Q: A lone arginine stands beside a run of glutamate-rich strands at this site on a nuclear transport factor 2 family protein from Fluviicola. What does such a surface ask of an antibody Fv?

The target sequence is: MIESKLTLDIITETLKGEKYEEQITNQLEHLEEVEYEHTDTGLLIFIEYRKAAKEFWLTDAQLYEVFGESDHELSKVELINEELNIRAETSVHFKNGLIERVEIWNQQGDYPEDDLETWELRQIN

The starting Fv is: VH: EVQLVQSGAEVKKPGASVKVSCKASGYTFTNKGIHWVRQAPGQGLEWIGGIRVRSGKTYYRRKFQGRVTMTADTSTSTVYMELSSLRSEDTAVYYCARGAPRSGYPGNAFAYWGQGTLVTVSS VL: DVQVTQSPSSLSASVGDRVTITCRSSQSIDDFPGGSTLSWYLHKPGKAPQLLIYDISNRASGVPDRFSGSGSGTDFTLTISSLQPEDFATYYCLQRDDVIYTFGQGTKVEIK

The predicted pose of the binder on its target:
Amino acid sequence: MIESKLTLDIITETLKGEKYEEQITNQLEHLEEVEYEHTDTGLLIFIEYRKAAKEFWLTDAQLYEVFGESDHELSKVELINEELNIRAETSVHFKNGLIERVEIWNQQGDYPEDDLETWELRQIN
Amino acid sequence: EVQLVQSGAEVKKPGASVKVSCKASGYTFTNKGIHWVRQAPGQGLEWIGGIRVRSGKTYYRRKFQGRVTMTADTSTSTVYMELSSLRSEDTAVYYCARGAPRSGYPGNAFAYWGQGTLVTVSS
Amino acid sequence: DVQVTQSPSSLSASVGDRVTITCRSSQSIDDFPGGSTLSWYLHKPGKAPQLLIYDISNRASGVPDRFSGSGSGTDFTLTISSLQPEDFATYYCLQRDDVIYTFGQGTKVEIK
Repeated sequence: MIESKLTLDIITETLKGEKYEEQITNQLEHLEEVEYEHTDTGLLIFIEYRKAAKEFWLTDAQLYEVFGESDHELSKVELINEELNIRAETSVHFKNGLIERVEIWNQQGDYPEDDLETWELRQIN
Repeated sequence: EVQLVQSGAEVKKPGASVKVSCKASGYTFTNKGIHWVRQAPGQGLEWIGGIRVRSGKTYYRRKFQGRVTMTADTSTSTVYMELSSLRSEDTAVYYCARGAPRSGYPGNAFAYWGQGTLVTVSS
Repeated sequence: DVQVTQSPSSLSASVGDRVTITCRSSQSIDDFPGGSTLSWYLHKPGKAPQLLIYDISNRASGVPDRFSGSGSGTDFTLTISSLQPEDFATYYCLQRDDVIYTFGQGTKVEIK
């Protein structure tokens, strides 16, 4: 299970209105955050699945419906914390029909090493 | 520079417990998982288990389930492995190693290792 | 738990020889797609193990290109194309399946 509220909020906000929103949301209880990787301006949040998530994998046909021939990522949500000078792009990445990673990329400078305590999420164009 | 520095050698009697430490530096401690591997004299490498430092979740090889406990102390950037009810066959060099996730680098593998800790169990 | 068997248990070879070490797993890597894989390590007495190959065929940073890995299903190989004096060591494969890791029993490579 994913335990970080920030990670869950980014995923949930990103999935709003997606064709297979319910199916992908059902993956979440069978996913685990396993590692983070800080970059200078961002954060990679690595997600791995347990076998039970298999029931909710997107099929190749479903992946094609959502993504066509493009990369399997959704980048619809901006992460904001004005006090920490954060206005970051976020993206949710899929592999084999499952969420595998959340990326955060601050457009205004360094991303902090410590976990955020507060944030705002906004849909972007 | 990523470094994993382990506690010193220990001598224990059968039935006792041992707690080996692994202090991490050169990266954000809560970002990565730590695994424990041992090698008994004349034997091969044996994975004992691992801990996801951020969540504290642990996964142990079945053979060690019930005898091993792994914990993390974020204030000191240190992982501990405690092995109880020691027997002579638990005599080994114990290594900690840093793992990587499936989509990370180097994925699913142990690229960084501690120097090893000799634990000797003798009557 | 998955069982992993290496062969041979030991071998002797000369500098310049091509050496092949195999691992066989009790469960196919395909039984858990994206959740099972295999890596290779070199271990010398008194030193920590050294990662050579990750995810079946990718060389770790700083590993010479004489080392290569291959395989699929249950069968995996490590090849040393031209054995060097510094390559005498014990070699281990490591399979990850779900959250559990299993080493092969090791292959000792001795230089003649």

A: At the start, basic binder residues meet the glutamates, and a light-chain aspartate meets the arginine. Every verdict on binding here comes from a prediction of the interface, so structures and outcomes alike are computed, not measured. Numbering is sequential along each chain.

Q: How does heavy-chain K32Y fare?

A: In CDR-H1, K32 lies against target E35 and forms a salt bridge with it. The design underperforms the start by a wide margin in silico. The tyrosine cannot be placed reliably, so there are no new contacts to explain the result.

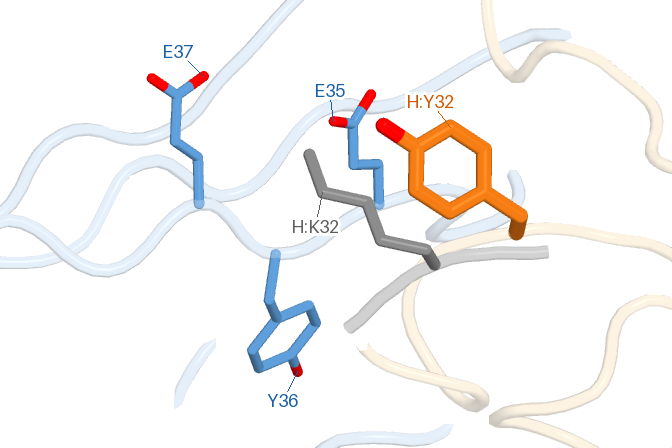
Heavy-chain K32Y is shown with the old side chain in gray, the new one in orange, and target E35, Y36 and E37 in blue. Throughout, dashed lines are the polar contacts of just the one model drawn; the text counts only contacts that most of the models share.

Q: What about heavy-chain T28N?

A: T28, also in CDR-H1, only grazes target H38 and E113. The modelled interaction is about the same, and the start remains the running best. The asparagine hydrogen-bonds to E113, while heavy-chain K57 loses its salt bridge to target E32, so the changes may cancel.

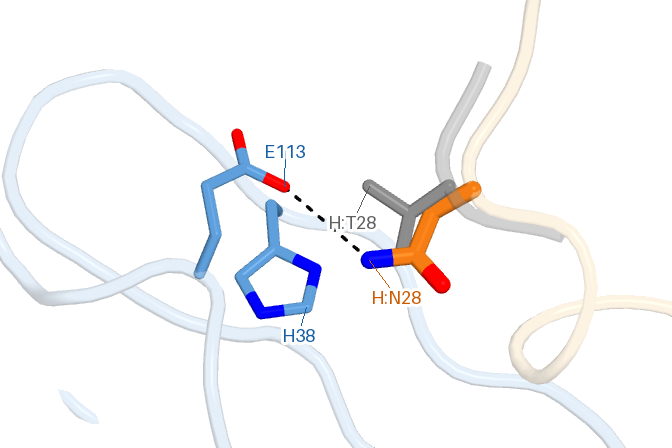
Heavy-chain T28N is shown with target H38 and E113.

Q: And light-chain R96K?

A: R96, in CDR-L3, forms a salt bridge with target E48. The mutation is computed to be favorable and gives a new running best. Lysine keeps the bridge, but CDR-H3 contacts rearrange. Heavy-chain R102 gains a salt bridge to target E35 and trades a backbone hydrogen bond to E48 for one to E37, while heavy-chain P101 leaves target E35 and F46. The slimmer lysine may let that loop settle differently.

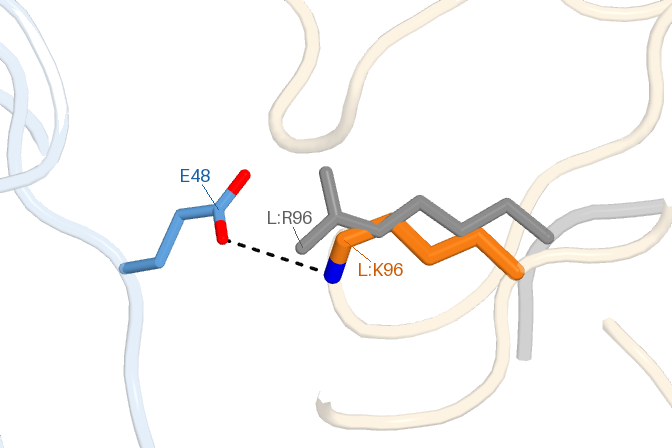
Light-chain R96K is shown with target E48.

Q: What does heavy-chain R54Y do?

A: R54, in CDR-H2, rests on target Y36 and pairs with the charge of D115. The modelled interaction gets much weaker, so arginine stays. Tyrosine touches both target residues but cannot form the salt bridge, which suggests that contact alone is insufficient here.

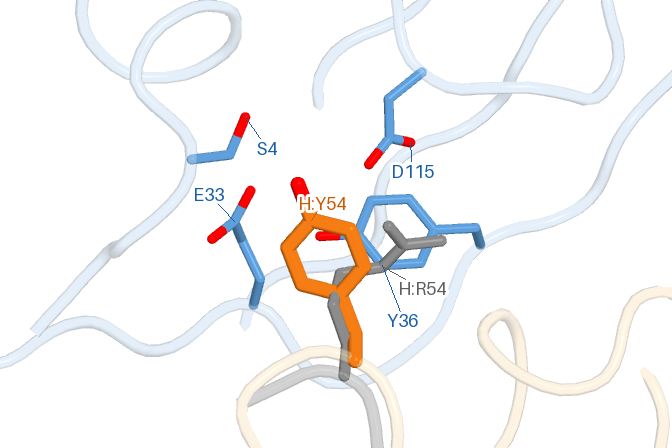
Heavy-chain R54Y is shown with target E33, Y36 and D115.

Q: How about heavy-chain G104E?

A: G104, in CDR-H3, has no consistent contact with the target. This design outperforms the running best in silico, and the mutation is carried forward with light-chain R96K. The glutamate has no consistent contact either. Heavy-chain R102 gains contact with target V34 and a backbone hydrogen bond to E35, while heavy-chain K32 loses a salt bridge to target E37. Replacing a flexible glycine may steady the loop, though the contacts offer no direct explanation.

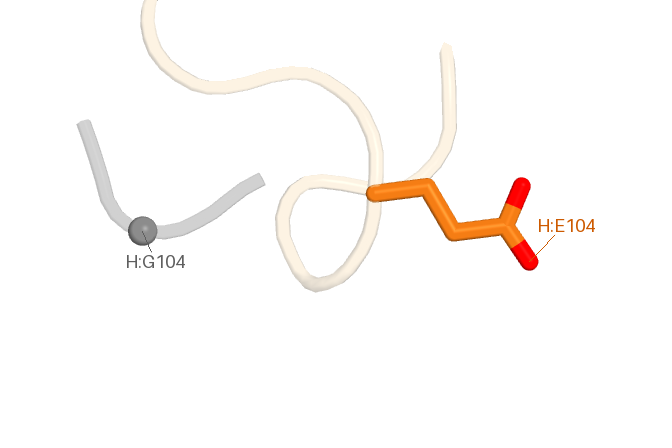
Heavy-chain G104E is shown with the old binder laid onto the new pose and no target residue close enough to draw.

Q: What happens with light-chain D31S?

A: D31, in CDR-L1, makes no lasting target contact in this design. The mutation is computed to be neutral and is not kept. Serine brushes target K54, and hydrogen bonds from heavy-chain N31 to target Y36 and from heavy-chain R102 to target E35 drop out, apparently at little cost.

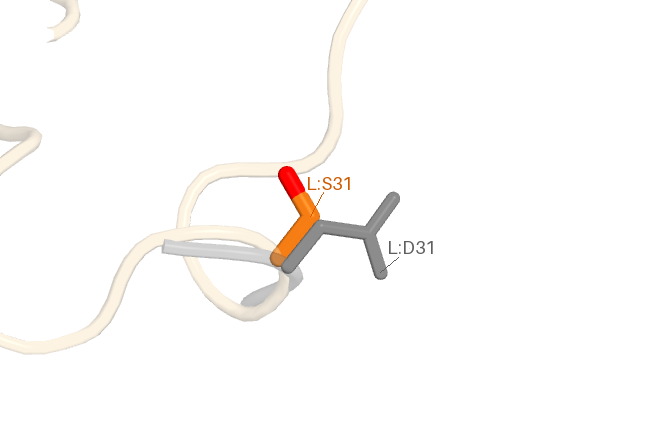
Light-chain D31S is shown with no target residue near enough to draw.

Q: And light-chain K96Y?

A: K96 holds the salt bridge to target E48. The design draws level in silico, so lysine stays. Tyrosine lies against E48 and hydrogen-bonds to it, and heavy-chain N108 also gains a hydrogen bond there, amid other gains and losses. Polar contacts therefore seem able to stand in for the charge.

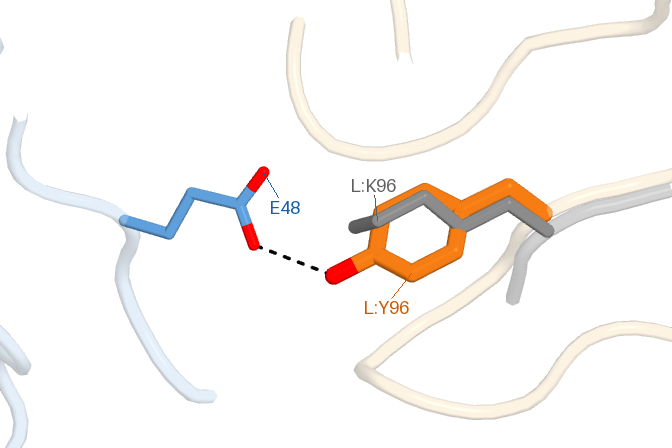
Light-chain K96Y is shown with target E48.

Q: What comes of heavy-chain R102I?

A: R102 reaches from CDR-H3 across target V34, E35, F46 and E48, with salt bridges to E35 and E48 and backbone hydrogen bonds to E35 and E37. The modelled interaction hardly changes, and arginine is retained. Isoleucine loses the bridges but keeps the backbone bonds and contact with E35 and F46. Those may matter more here than charge does.

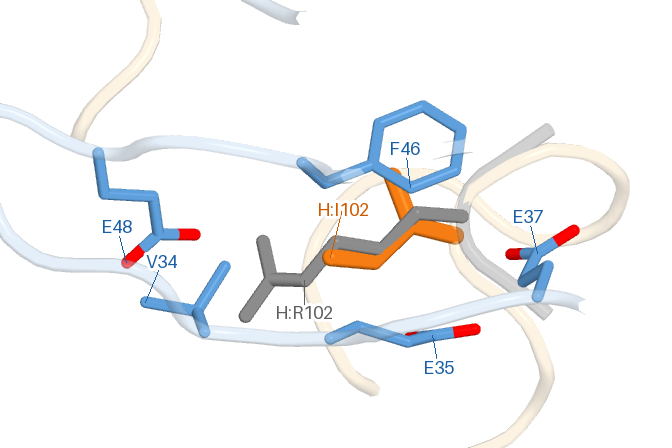
Heavy-chain R102I is shown with target V34, E35, E37, F46 and E48.

Q: How does heavy-chain K32R compare?

A: K32 still lies against target E35 and pairs with its charge. The result is about even in silico, leaving the running best unchanged. Arginine reproduces both interactions, which probably explains the tie.

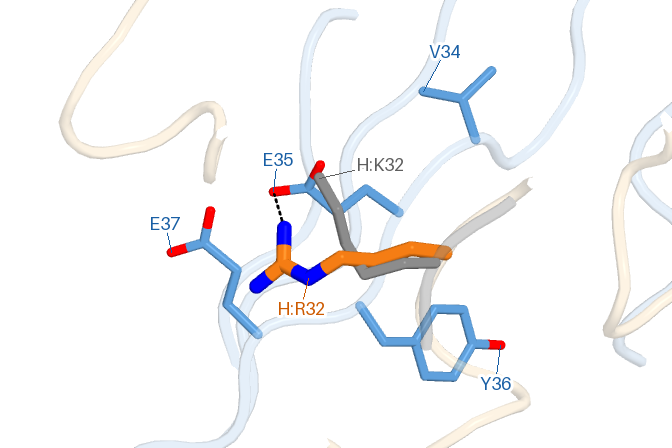
Heavy-chain K32R is shown with target V34, E35, Y36 and E37.

Q: What about heavy-chain R54L?

A: R54 has its contact with target Y36 and its salt bridge to D115. The mutation is expected to hurt and is dropped. Leucine touches target E33 and Y36 but loses D115. Heavy-chain N31 also loses a hydrogen bond to the Y36 backbone, although heavy-chain K32 gains a bridge to target E37. With both leucine and tyrosine, the missing D115 bridge is the likely cost.

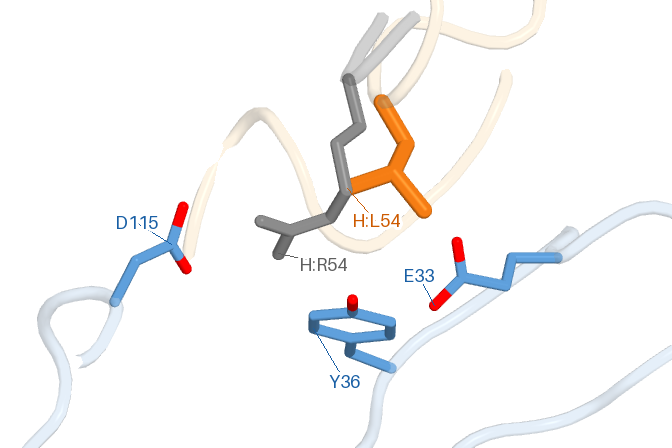
Heavy-chain R54L is shown with target E33, Y36 and D115.

Q: And light-chain D31G?

A: D31 still lacks a regular partner on the target. No real change is predicted, so aspartate stays. Glycine finds no partner either, and together with the serine result this suggests that the side chain contributes little.

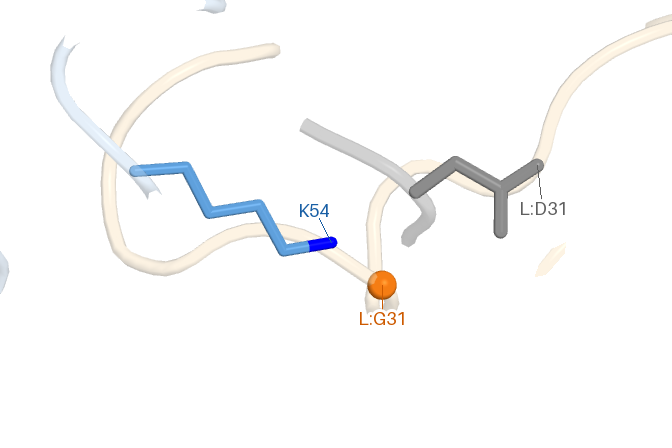
Light-chain D31G is shown with target K54.

Q: What does heavy-chain K32Y do on the running best?

A: K32 touches target E35 and forms a salt bridge with it. The modelled interaction gets stronger, and this design becomes the running best. Tyrosine lies against E35 without the bridge. The same mutation is strongly unfavorable in silico on the start, so light-chain R96K + heavy-chain G104E seems to change what suits this position, though neither can be credited alone. Perhaps heavy-chain R102, now paired with E35, makes the lysine's charge dispensable.

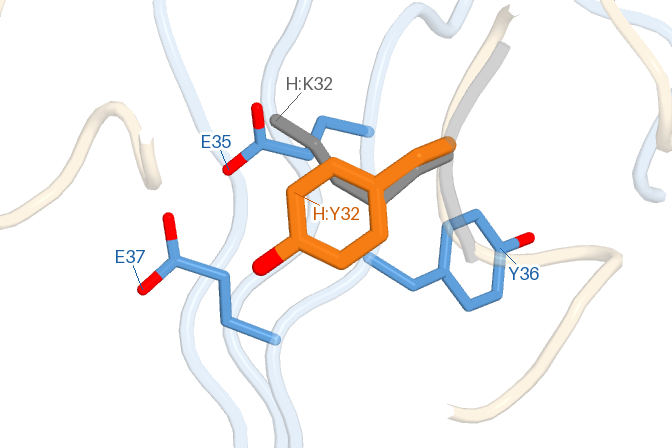
Heavy-chain K32Y is shown with target E35, Y36 and E37.

Q: How does light-chain G34D fare?

A: G34, in CDR-L1, skims target Y49 and N96. The mutation is computed to make little difference and is left out. Aspartate only grazes Y49, while light-chain P33 gains contact with target N96. The position appears too peripheral for the charge to count.

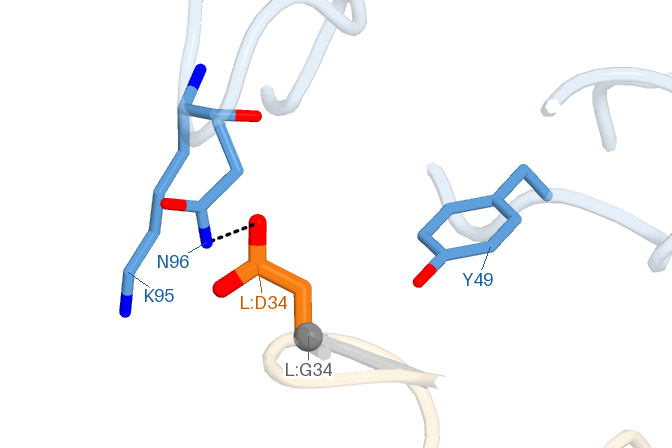
Light-chain G34D is shown with target Y49, K95 and N96.

Q: And heavy-chain G33A?

A: G33, in CDR-H1, makes faint contact with target V34. The design roughly matches the running best in silico, so glycine stays. Alanine has no persistent target contact, though heavy-chain R52 now rests against target E32. The added methyl group seems merely tolerated.

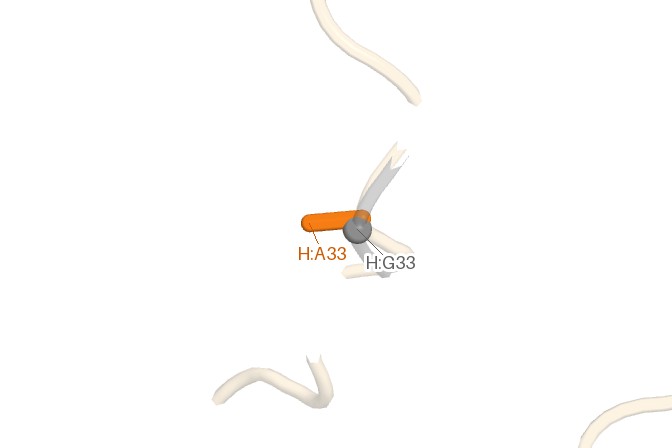
Heavy-chain G33A is shown with no target residue close enough to draw.

Q: What happens with light-chain D98Y?

A: D98, in CDR-L3, touches target R50 and K51 and forms a salt bridge with R50, the site's lone arginine. The mutation is computed to be strongly unfavorable and is rejected. Tyrosine contacts target E32, Y49 and R50 and hydrogen-bonds to E32, but the bridge is gone. Among other losses, light-chain V99 leaves R50. The new contacts apparently cannot replace the charge pair.

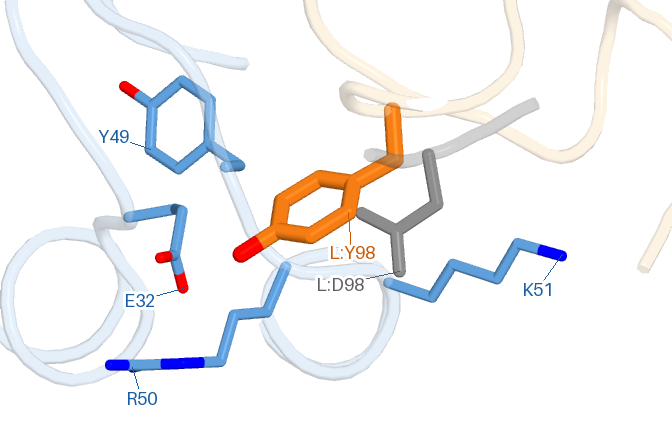
Light-chain D98Y is shown with target E32, Y49, R50 and K51.

Q: What about light-chain D98W?

A: It replaces the same aspartate at target R50 and K51. The design underperforms badly in silico and is not kept. Tryptophan lies against target Y49, R50 and K51 with no salt bridge, and the pose shifts. Heavy-chain R52 switches its bridge from target E32 to E35, and heavy-chain Y32 loses E35. Bulk may compound the loss of charge.

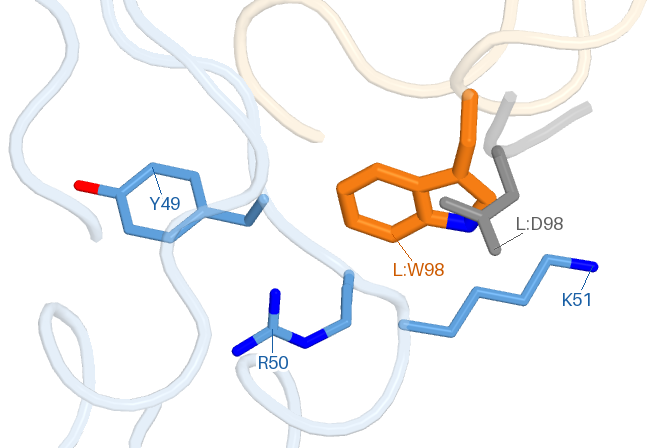
Light-chain D98W is shown with target Y49, R50 and K51.

Q: And light-chain D98M?

A: Again the old residue pairs with target R50 and touches K51. The modelled interaction gets far weaker, so aspartate stays. Methionine contacts target E48 and Y49 instead, and light-chain F32 loses target K54. A flexible chain fares poorly just as the rings do, which points to the lost R50 bridge as the shared cause.

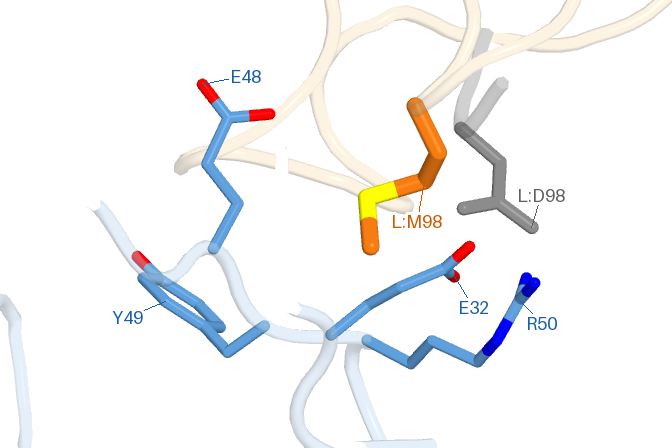
Light-chain D98M is shown with target E32, E48, Y49 and R50, with the old binder laid onto the new pose.

Q: Which design is best overall?

A: The one with heavy-chain K32Y + G104E and light-chain R96K. It far outperforms the start in silico, and its interface is predicted with confidence.

Its sequence is: VH: EVQLVQSGAEVKKPGASVKVSCKASGYTFTNYGIHWVRQAPGQGLEWIGGIRVRSGKTYYRRKFQGRVTMTADTSTSTVYMELSSLRSEDTAVYYCARGAPRSEYPGNAFAYWGQGTLVTVSS VL: DVQVTQSPSSLSASVGDRVTITCRSSQSIDDFPGGSTLSWYLHKPGKAPQLLIYDISNRASGVPDRFSGSGSGTDFTLTISSLQPEDFATYYCLQKDDVIYTFGQGTKVEIK

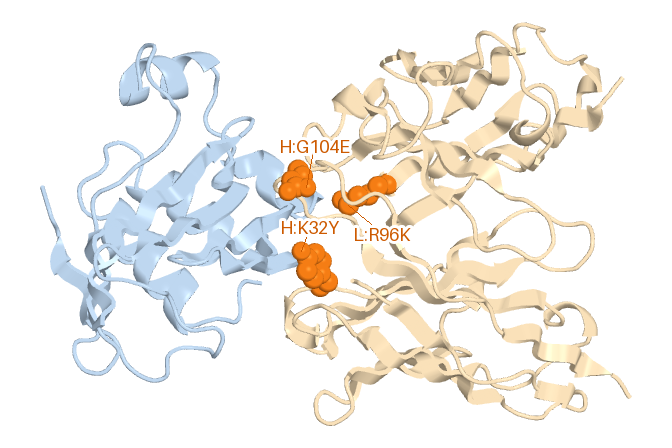
The whole final complex is shown with the target in pale blue, the binder in pale orange, and the side chains that differ from the start as orange spheres.

Q: So what does this target want from a binder?

A: The predictions most clearly favor complementary charge at light-chain D98, facing target R50, and at heavy-chain R54, facing target D115 beside Y36. They also favor lysine or tyrosine over arginine at light-chain 96, opposite target E48, and glutamate over glycine at heavy-chain 104. With light-chain K96 and heavy-chain E104 present, they prefer tyrosine at heavy-chain 32, against target E35. Heavy-chain 102 accepts arginine or isoleucine, both of which touch target F46 and make backbone hydrogen bonds to E35 and E37.

The modelled interface also rests on heavy-chain N31 at target Y36 and H38, heavy-chain R52 and Y59 at target E32, and light-chain F32 and P33 around target Y49, though no mutation tests them. The predictions argue against aromatic or hydrophobic replacements at light-chain 98 and heavy-chain 54, and against assuming that heavy-chain Y32 suits every background.